# Shaping a nanobody against the probable cyclase otaY

The surface covered by this nanobody on otaY, a probable cyclase from *Aspergillus niger*, spans a helical stretch, nearby loops and small parts of strands. It mixes nonpolar, polar and charged side chains.

Target sequence: MDLKSRAETFLTTIVNRRETASIEHYLHPDAQFKHNDLPSMSTAELLAFWPQVLDESPDFRVQILATIAEGLRVWVYSRVEGRLGKGVMDDVHMLEFDGNGLLIRSRGIQREVVEEMEK

Starting nanobody: EVQLVESGGGLVKPGGSLRLSCAASGFSVSTRGMAWFRQAPGKEREFVSAISSKGFTLYADSVKGRFTISRDNAKNSLYLQMNSLRAEDTAVYYCAASNLRNYWSIVEGVGTYWGQGTLVTVSS

Here is the predicted structure of the unmutated complex.
């Protein structure tokens, strides 16, 4: 199973295609997801979270810059634009899959790219 | 002027329950992300629970299954039902509102309005 491609498709399906319902098949029912300083989210909470983000940020887009994998872990570095009230951001999603290709844990960290705010 | 006024705090024994209320004025609770935070003596303020304008909820791991956040748009109020209380739940509880529809802006500390707090003490 190509976990690099699976991880990239997971992220672009949510953000670029805005197909938040279709990602349920990627997710382990007992998974935990952490994003920045928010508390961990269950699978149900994550499925509720992403539609809200997309609704608030109609221009939200992700561009995959690099992906590395080791075993069942995949780290995806991407450029993020169009979040309401935020500039361009660098994003790293650290994903862990189970042996069946279901996402069981993730950690997302984002940081604004400061130099683009100095015109 | 935006105001948030918490009430319902008090002294309760471990295993007990309390319901906190937060009356909002100057905006409609239906249009904003809302949250509860708490601060124990000598500790930093920490996230407890949040609800988006569309009703989606999030809970800190320490309170999942015990606390329930809810909103009553007709009364323009936010609630926190706290069950199975433990000594570590002792804190001043704060109601918070976002400038935005989401609740994650509150966690990031941007554009957030705060109430004065209500004290919850869980003690034998």
């Amino acid at each position: 199973m190509d976990l690099k491609s699976r991880a990239e498709t997971f992220l672009t399906t949510i953000v670029n295609r805005r197909e938040t319902a279709s990602i349920e098949h990627y997710l382990h029912p007992d998974a935990q997801f952490k994003h920045n300083d928010l508390p961990s989210m269950s699978t149900a909470e994550l499925l509720a979270f992403w539609p809200q983000v997309l609704d608030e940020s109609p221009d939200f887009r992700v561009q995959i810059l690099a992906t590395i994998a080791e075993g069942l872990r995949v780290w995806v570095y991407s450029r993020v634009e169009g979040r309401l009230g935020k500039g361009v951001m660098d994003d790293v999603h650290m994903l862990e899959f189970d042996g069946n290709g279901l996402l069981i844990r993730s950690r997302g960290i984002q940081r604004e790219v400061v130099e683009e705010m100095e015109k | 002027e935006v105001q948030l006024v918490e009430s319902g705090g008090g002294l309760v024994k471990p295993g007990g329950s309390l319901r906190l209320s937060c009356a909002a004025s100057g905006f409609s609770v239906s249009t904003r992300g809302m949250a509860w935070f708490r601060q124990a003596p000598g500790k930093e303020r920490e996230f407890v629970s949040a609800i988006s304008s569309k009703g989606f909820t999030l809970y800190a791991d320490s309170v999942k299954g015990r606390f329930t956040i809810s909103r009553d748009n007709a009364k323009n109020s936010l609630y926190l039902q706290m069950n199975s209380l433990r000594a570590e739940d002792t804190a001043v509880y704060y109601c918070a509102a976002s400038n935005l529809r989401n609740y994650w802006s509150i966690v990031e500390g941007v554009g957030t309005y705060w109430g004065q707090g209500t004290l919850v003490t869980v003690s034998s």

All structures and outcomes here come from computation, and none was measured experimentally. Numbering runs sequentially along each chain, without an antibody scheme; CDR1, CDR2 and CDR3 are the binder's variable loops.

## S30N

What does S30N do in CDR1?

The mutant ranks about level with the start and is dropped. Neither design can be placed reliably on the target, so there are no contacts to compare.

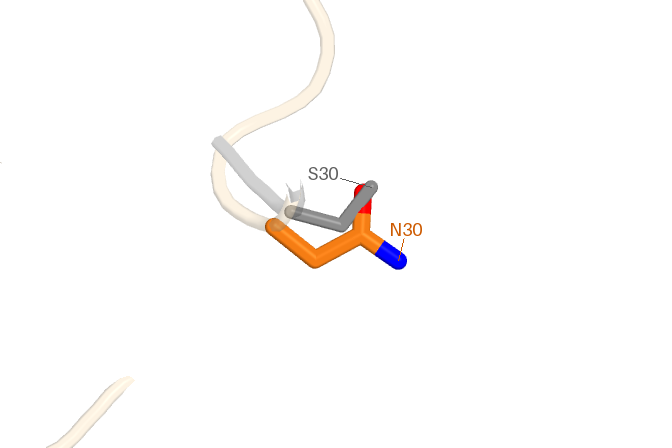
S30N, with the old binder overlaid on the new pose, the old side chain gray and the new orange; target residues, blue in close-ups, are too distant to appear. Each close-up shows one of several predicted models, with close polar atoms joined by dashes; a bond that most other predictions lack is treated as absent in the text.

## Y59V and N102Y

How does the starting design respond to Y59V in CDR2 and N102Y in CDR3?

Its ranking is essentially unchanged, and neither mutation is kept. The binding position remains uncertain.

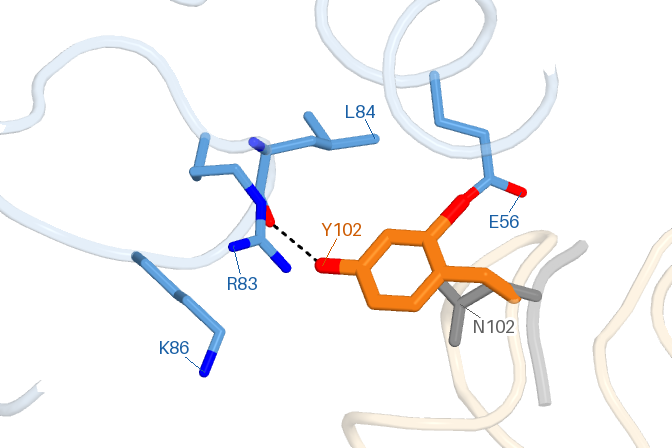
N102Y with target Glu56, Arg83, Leu84 and Lys86.

## S28P, G33S, S98D and Y103F

What follows from S28P and G33S in CDR1, with S98D and Y103F in CDR3?

The predicted gain is large, and all four carry forward. The binder now adopts a well-defined pose, with Phe103 resting against target Phe49 and hydrogen-bonding through its backbone to target Glu56. Binder Pro28, Ser33 and Asp98 make no consistent target contact. Removing tyrosine's hydroxyl may suit the aromatic neighbour, but the other mutations could shape the loops, so credit cannot be assigned.

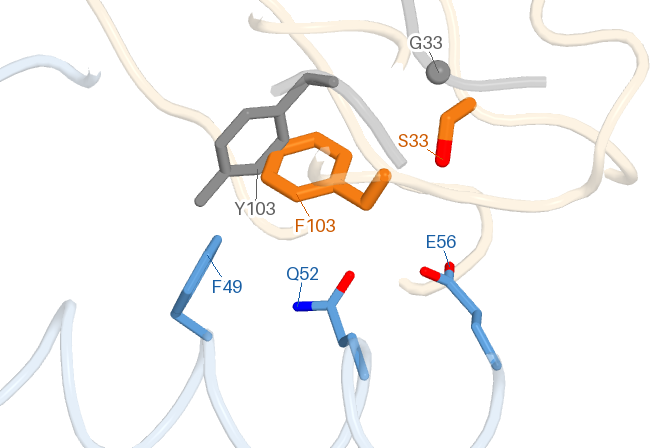
Y103F and G33S with target Phe49, Gln52 and Glu56.

## S105N and V107L

Where do S105N and V107L, both in CDR3, leave the design?

The modelled interface improves, and both stay. Binder Ser105 only grazes target Leu84, whereas Asn105 hydrogen-bonds to that residue's backbone and to target Arg83, plausibly because its amide reaches further. Binder Leu107, like valine, lies against target Leu38. Elsewhere, binder Leu58 meets target Glu45, and binder Phe103 replaces binder Phe56 against target Gln52. Neither mutation is tested alone.

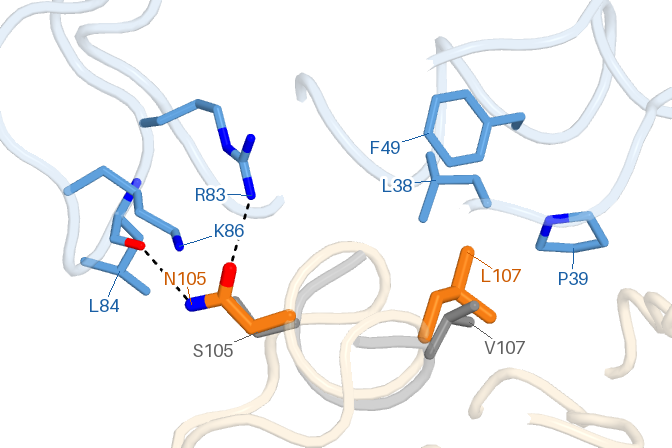
S105N and V107L with target Leu38, Pro39, Phe49, Arg83, Leu84 and Lys86.

## L100Q and V110E

What happens when L100Q and V110E make CDR3 more polar?

The pair is predicted to boost binding and is retained. Binder Val110 has no lasting contact, while Glu110 forms a salt bridge with target Lys86. Binder position 100 skims target Leu84 either way. Charge pairing is a plausible cause, though other contacts shift too: binder Ser53 and Asp61 gain hydrogen bonds to target Gln52 and Ser40 respectively. Meanwhile, binder Asn105 loses its bond to target Leu84, and binder Asp98 nears the similarly charged target Glu56.

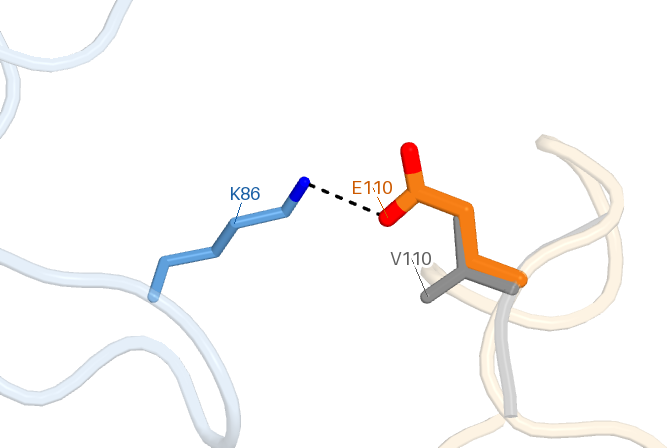
V110E with target Lys86.

## K54R

Does K54R, exchanging positive side chains in CDR2, matter?

The mutant ranks slightly higher and becomes the best design so far. Both residues lean on target Gln52 and pair with target Asp55, consistent with a small effect. Binder Ser33 gains a hydrogen bond to target Gln52, while binder Ser52 and Phe56 lose some packing.

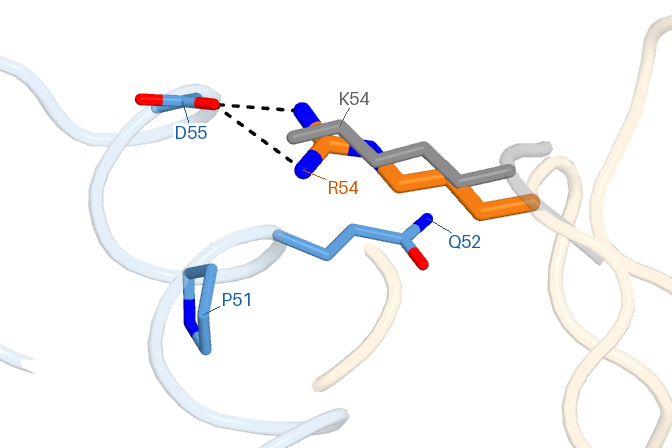
K54R with target Pro51, Gln52 and Asp55.

## T31S

What comes of removing a methyl group from CDR1 through T31S?

The ranking holds about steady, and binder Thr31 stays. Neither side chain engages the target consistently, which probably explains the indifference.

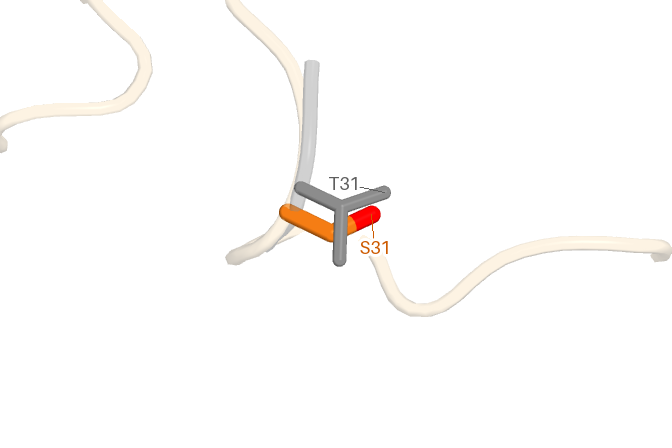
T31S, with no target residue near enough to draw.

## N102G and W104R

How does CDR3 fare with N102G and W104R?

The modelled interface deteriorates sharply, and both are discarded. Binder Trp104 nestles among target His35, Leu38, Phe49, Trp50, Val53, Phe60 and Arg83. Arginine adds hydrogen bonds to target His35 and Glu56, but loses target Trp50 and Phe60 and brings positive charge beside target Arg83. Binder Gly102 also gives up asparagine's packing against target Leu84. A charge probably suits this largely nonpolar pocket poorly, although either mutation could contribute.

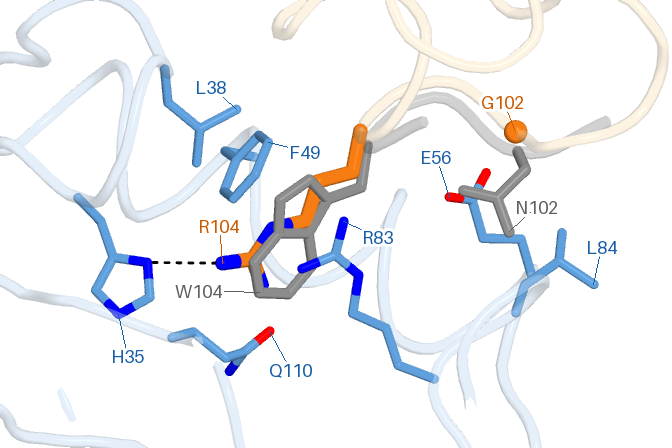
W104R and N102G with target His35, Leu38, Phe49, Glu56, Arg83 and Leu84.

## S33T, R54V, T57D and F103Y

What is the combined effect of S33T, R54V, T57D and F103Y?

A large predicted loss rules out the set. Binder Thr33 lacks serine's hydrogen bond to target Gln52, binder Val54 cannot pair with target Asp55, and binder Asp57 loses a faint touch on target Glu45. Binder Tyr103 preserves phenylalanine's contacts, so the lost polar links and reduced CDR2 packing seem likelier causes.

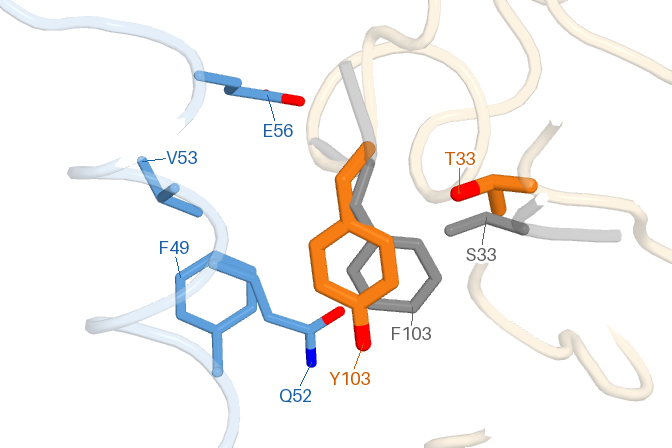
F103Y and S33T with target Phe49, Gln52, Val53 and Glu56.

## F103K

What if F103K puts lysine in place of this CDR3 ring?

The mutation is expected to reduce affinity greatly and is rejected. Binder Phe103 sits against target Phe49 and Gln52; with lysine, the nanobody no longer has a dependable pose. This lone change suggests that a flexible, charged chain cannot replace the ring's packing.

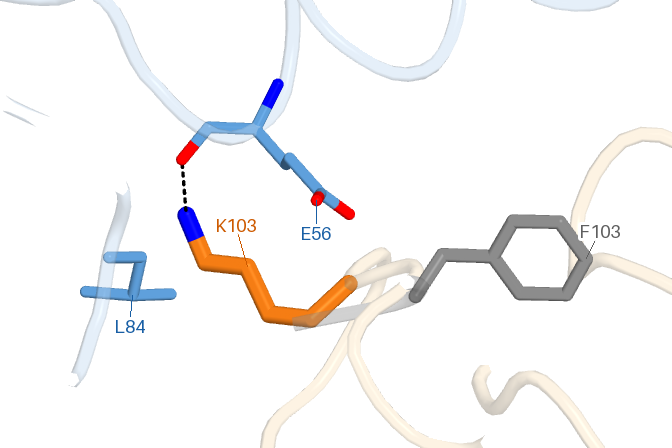
F103K, with the old binder overlaid on the new pose, beside target Glu56 and Leu84.

## S33K, R54N, R101H and E108Q

How does redistributing charge through S33K, R54N, R101H and E108Q play out?

The mutant ranks far lower and is set aside. Binder Lys33 trades a hydrogen bond to target Gln52 for a salt bridge with target Glu56, which binder His101 also contacts. However, binder Asn54 loses the bridge to target Asp55, and binder Gln108 rests on target Leu38 instead of pairing with target Arg83 and Lys86. The new contacts apparently fail to compensate.

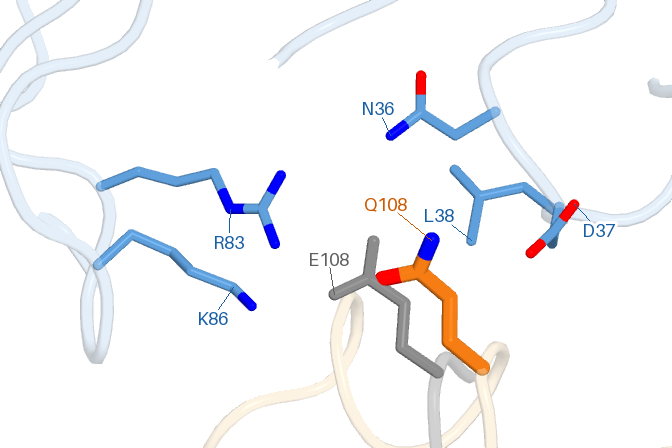
E108Q with target Asn36, Asp37, Leu38, Arg83 and Lys86.

## R54K, Q100L, N102S and T112S

What results when the reversions R54K and Q100L accompany N102S and T112S?

Together they are predicted to diminish binding, and none is adopted. Binder Lys54 still pairs with target Asp55 but leaves target Gln52, which also loses its hydrogen bonds from binder Ser33 and Ser53. Binder Ser102 exchanges packing against target Leu84 for a hydrogen bond to target Glu56. Binder positions 100 and 112 remain peripheral. The looser hold on target Gln52 may contribute.

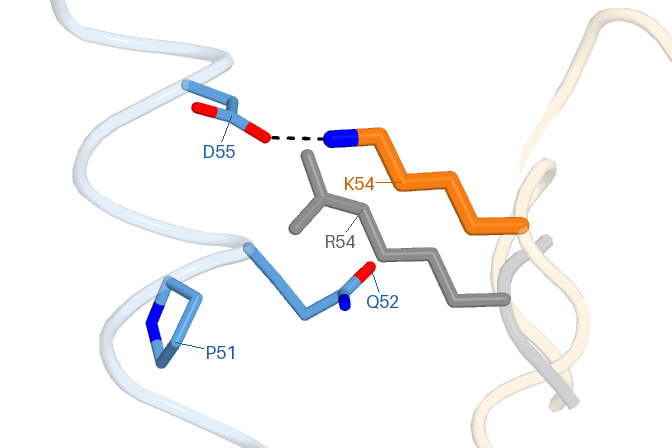
R54K with target Pro51, Gln52 and Asp55.

## S33G, R54K, D98A and E110V

How does a mutant carrying S33G, R54K, D98A and E110V compare?

It ranks far lower than the best design so far, which stands. Binder Ala98 removes a like charge near target Glu56, and binder Lys54 keeps arginine's contacts. Yet binder Gly33 loses the hydrogen bond to target Gln52, and binder Val110 the salt bridge to target Lys86. These losses may outweigh any relief from repulsion.

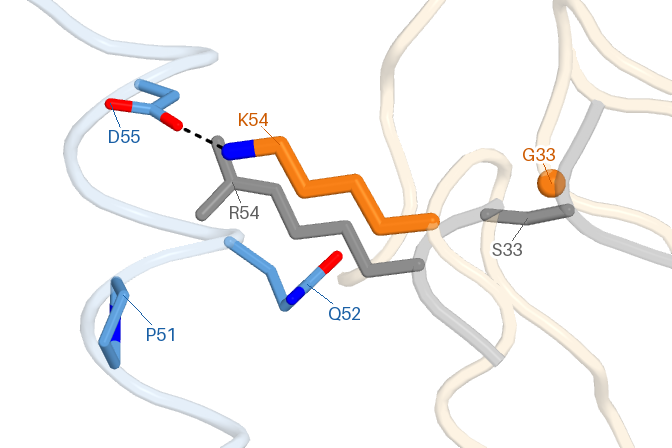
R54K and S33G with target Pro51, Gln52 and Asp55.

## W104H

What does W104H, introducing a smaller, more polar ring, do alone?

The predicted loss is large, so tryptophan stays. Binder His104 still contacts target Phe49, Val53 and Arg83, and adds hydrogen bonds to target Arg83 and Glu56. It no longer reaches target His35, Leu38, Trp50 or Phe60. As with arginine here, extra hydrogen bonds seem a poor substitute for filling the pocket.

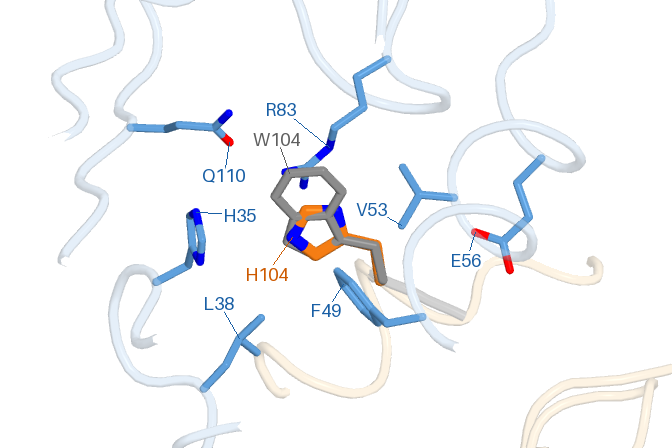
W104H with target His35, Leu38, Phe49, Val53, Glu56 and Arg83.

## What otaY wants from a binder

The best design overall is the mutant obtained with K54R, which ranks far higher than the start. It carries S28P, G33S, K54R, S98D, L100Q, Y103F, S105N, V107L and V110E.

Final sequence: EVQLVESGGGLVKPGGSLRLSCAASGFPVSTRSMAWFRQAPGKEREFVSAISSRGFTLYADSVKGRFTISRDNAKNSLYLQMNSLRAEDTAVYYCAADNQRNFWNILEGEGTYWGQGTLVTVSS

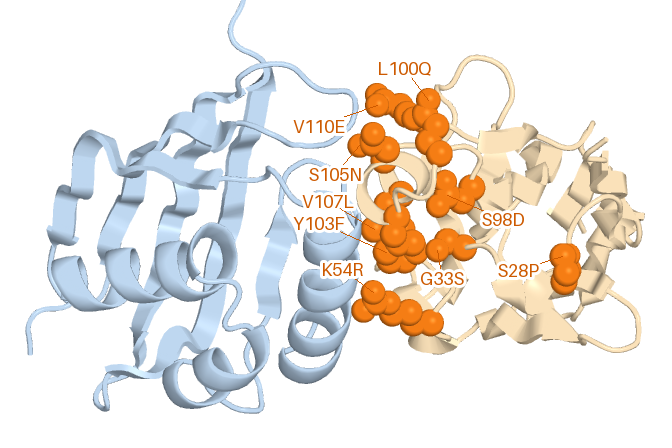
The final complex, with the target pale blue, the binder pale orange and side chains that differ from the start as orange spheres.

The predictions favor an aromatic core in CDR3: binder Trp104 filling the pocket lined by target Phe49, Trp50 and Phe60, and binder Phe103 against target Phe49. Single mutations support both. Binder Phe47, Phe56, Leu58 and Leu107 extend the nonpolar contact.

Around this core, they favor complementary charges: a positive binder residue 54, with arginine slightly ahead of lysine, facing target Asp55, and acidic binder residues 108 and 110 facing the patch of target Arg83 and Lys86. Small polar groups also appear useful, with binder Ser33, Ser52 and Ser53 bonding to target Gln52, and binder Asn105 to target Arg83. These preferences rest mostly on grouped mutations and modelled contacts, so they are less certain.

The predictions argue against a smaller or charged residue at binder position 104, lysine at 103, and combinations that sacrifice the surrounding salt bridges.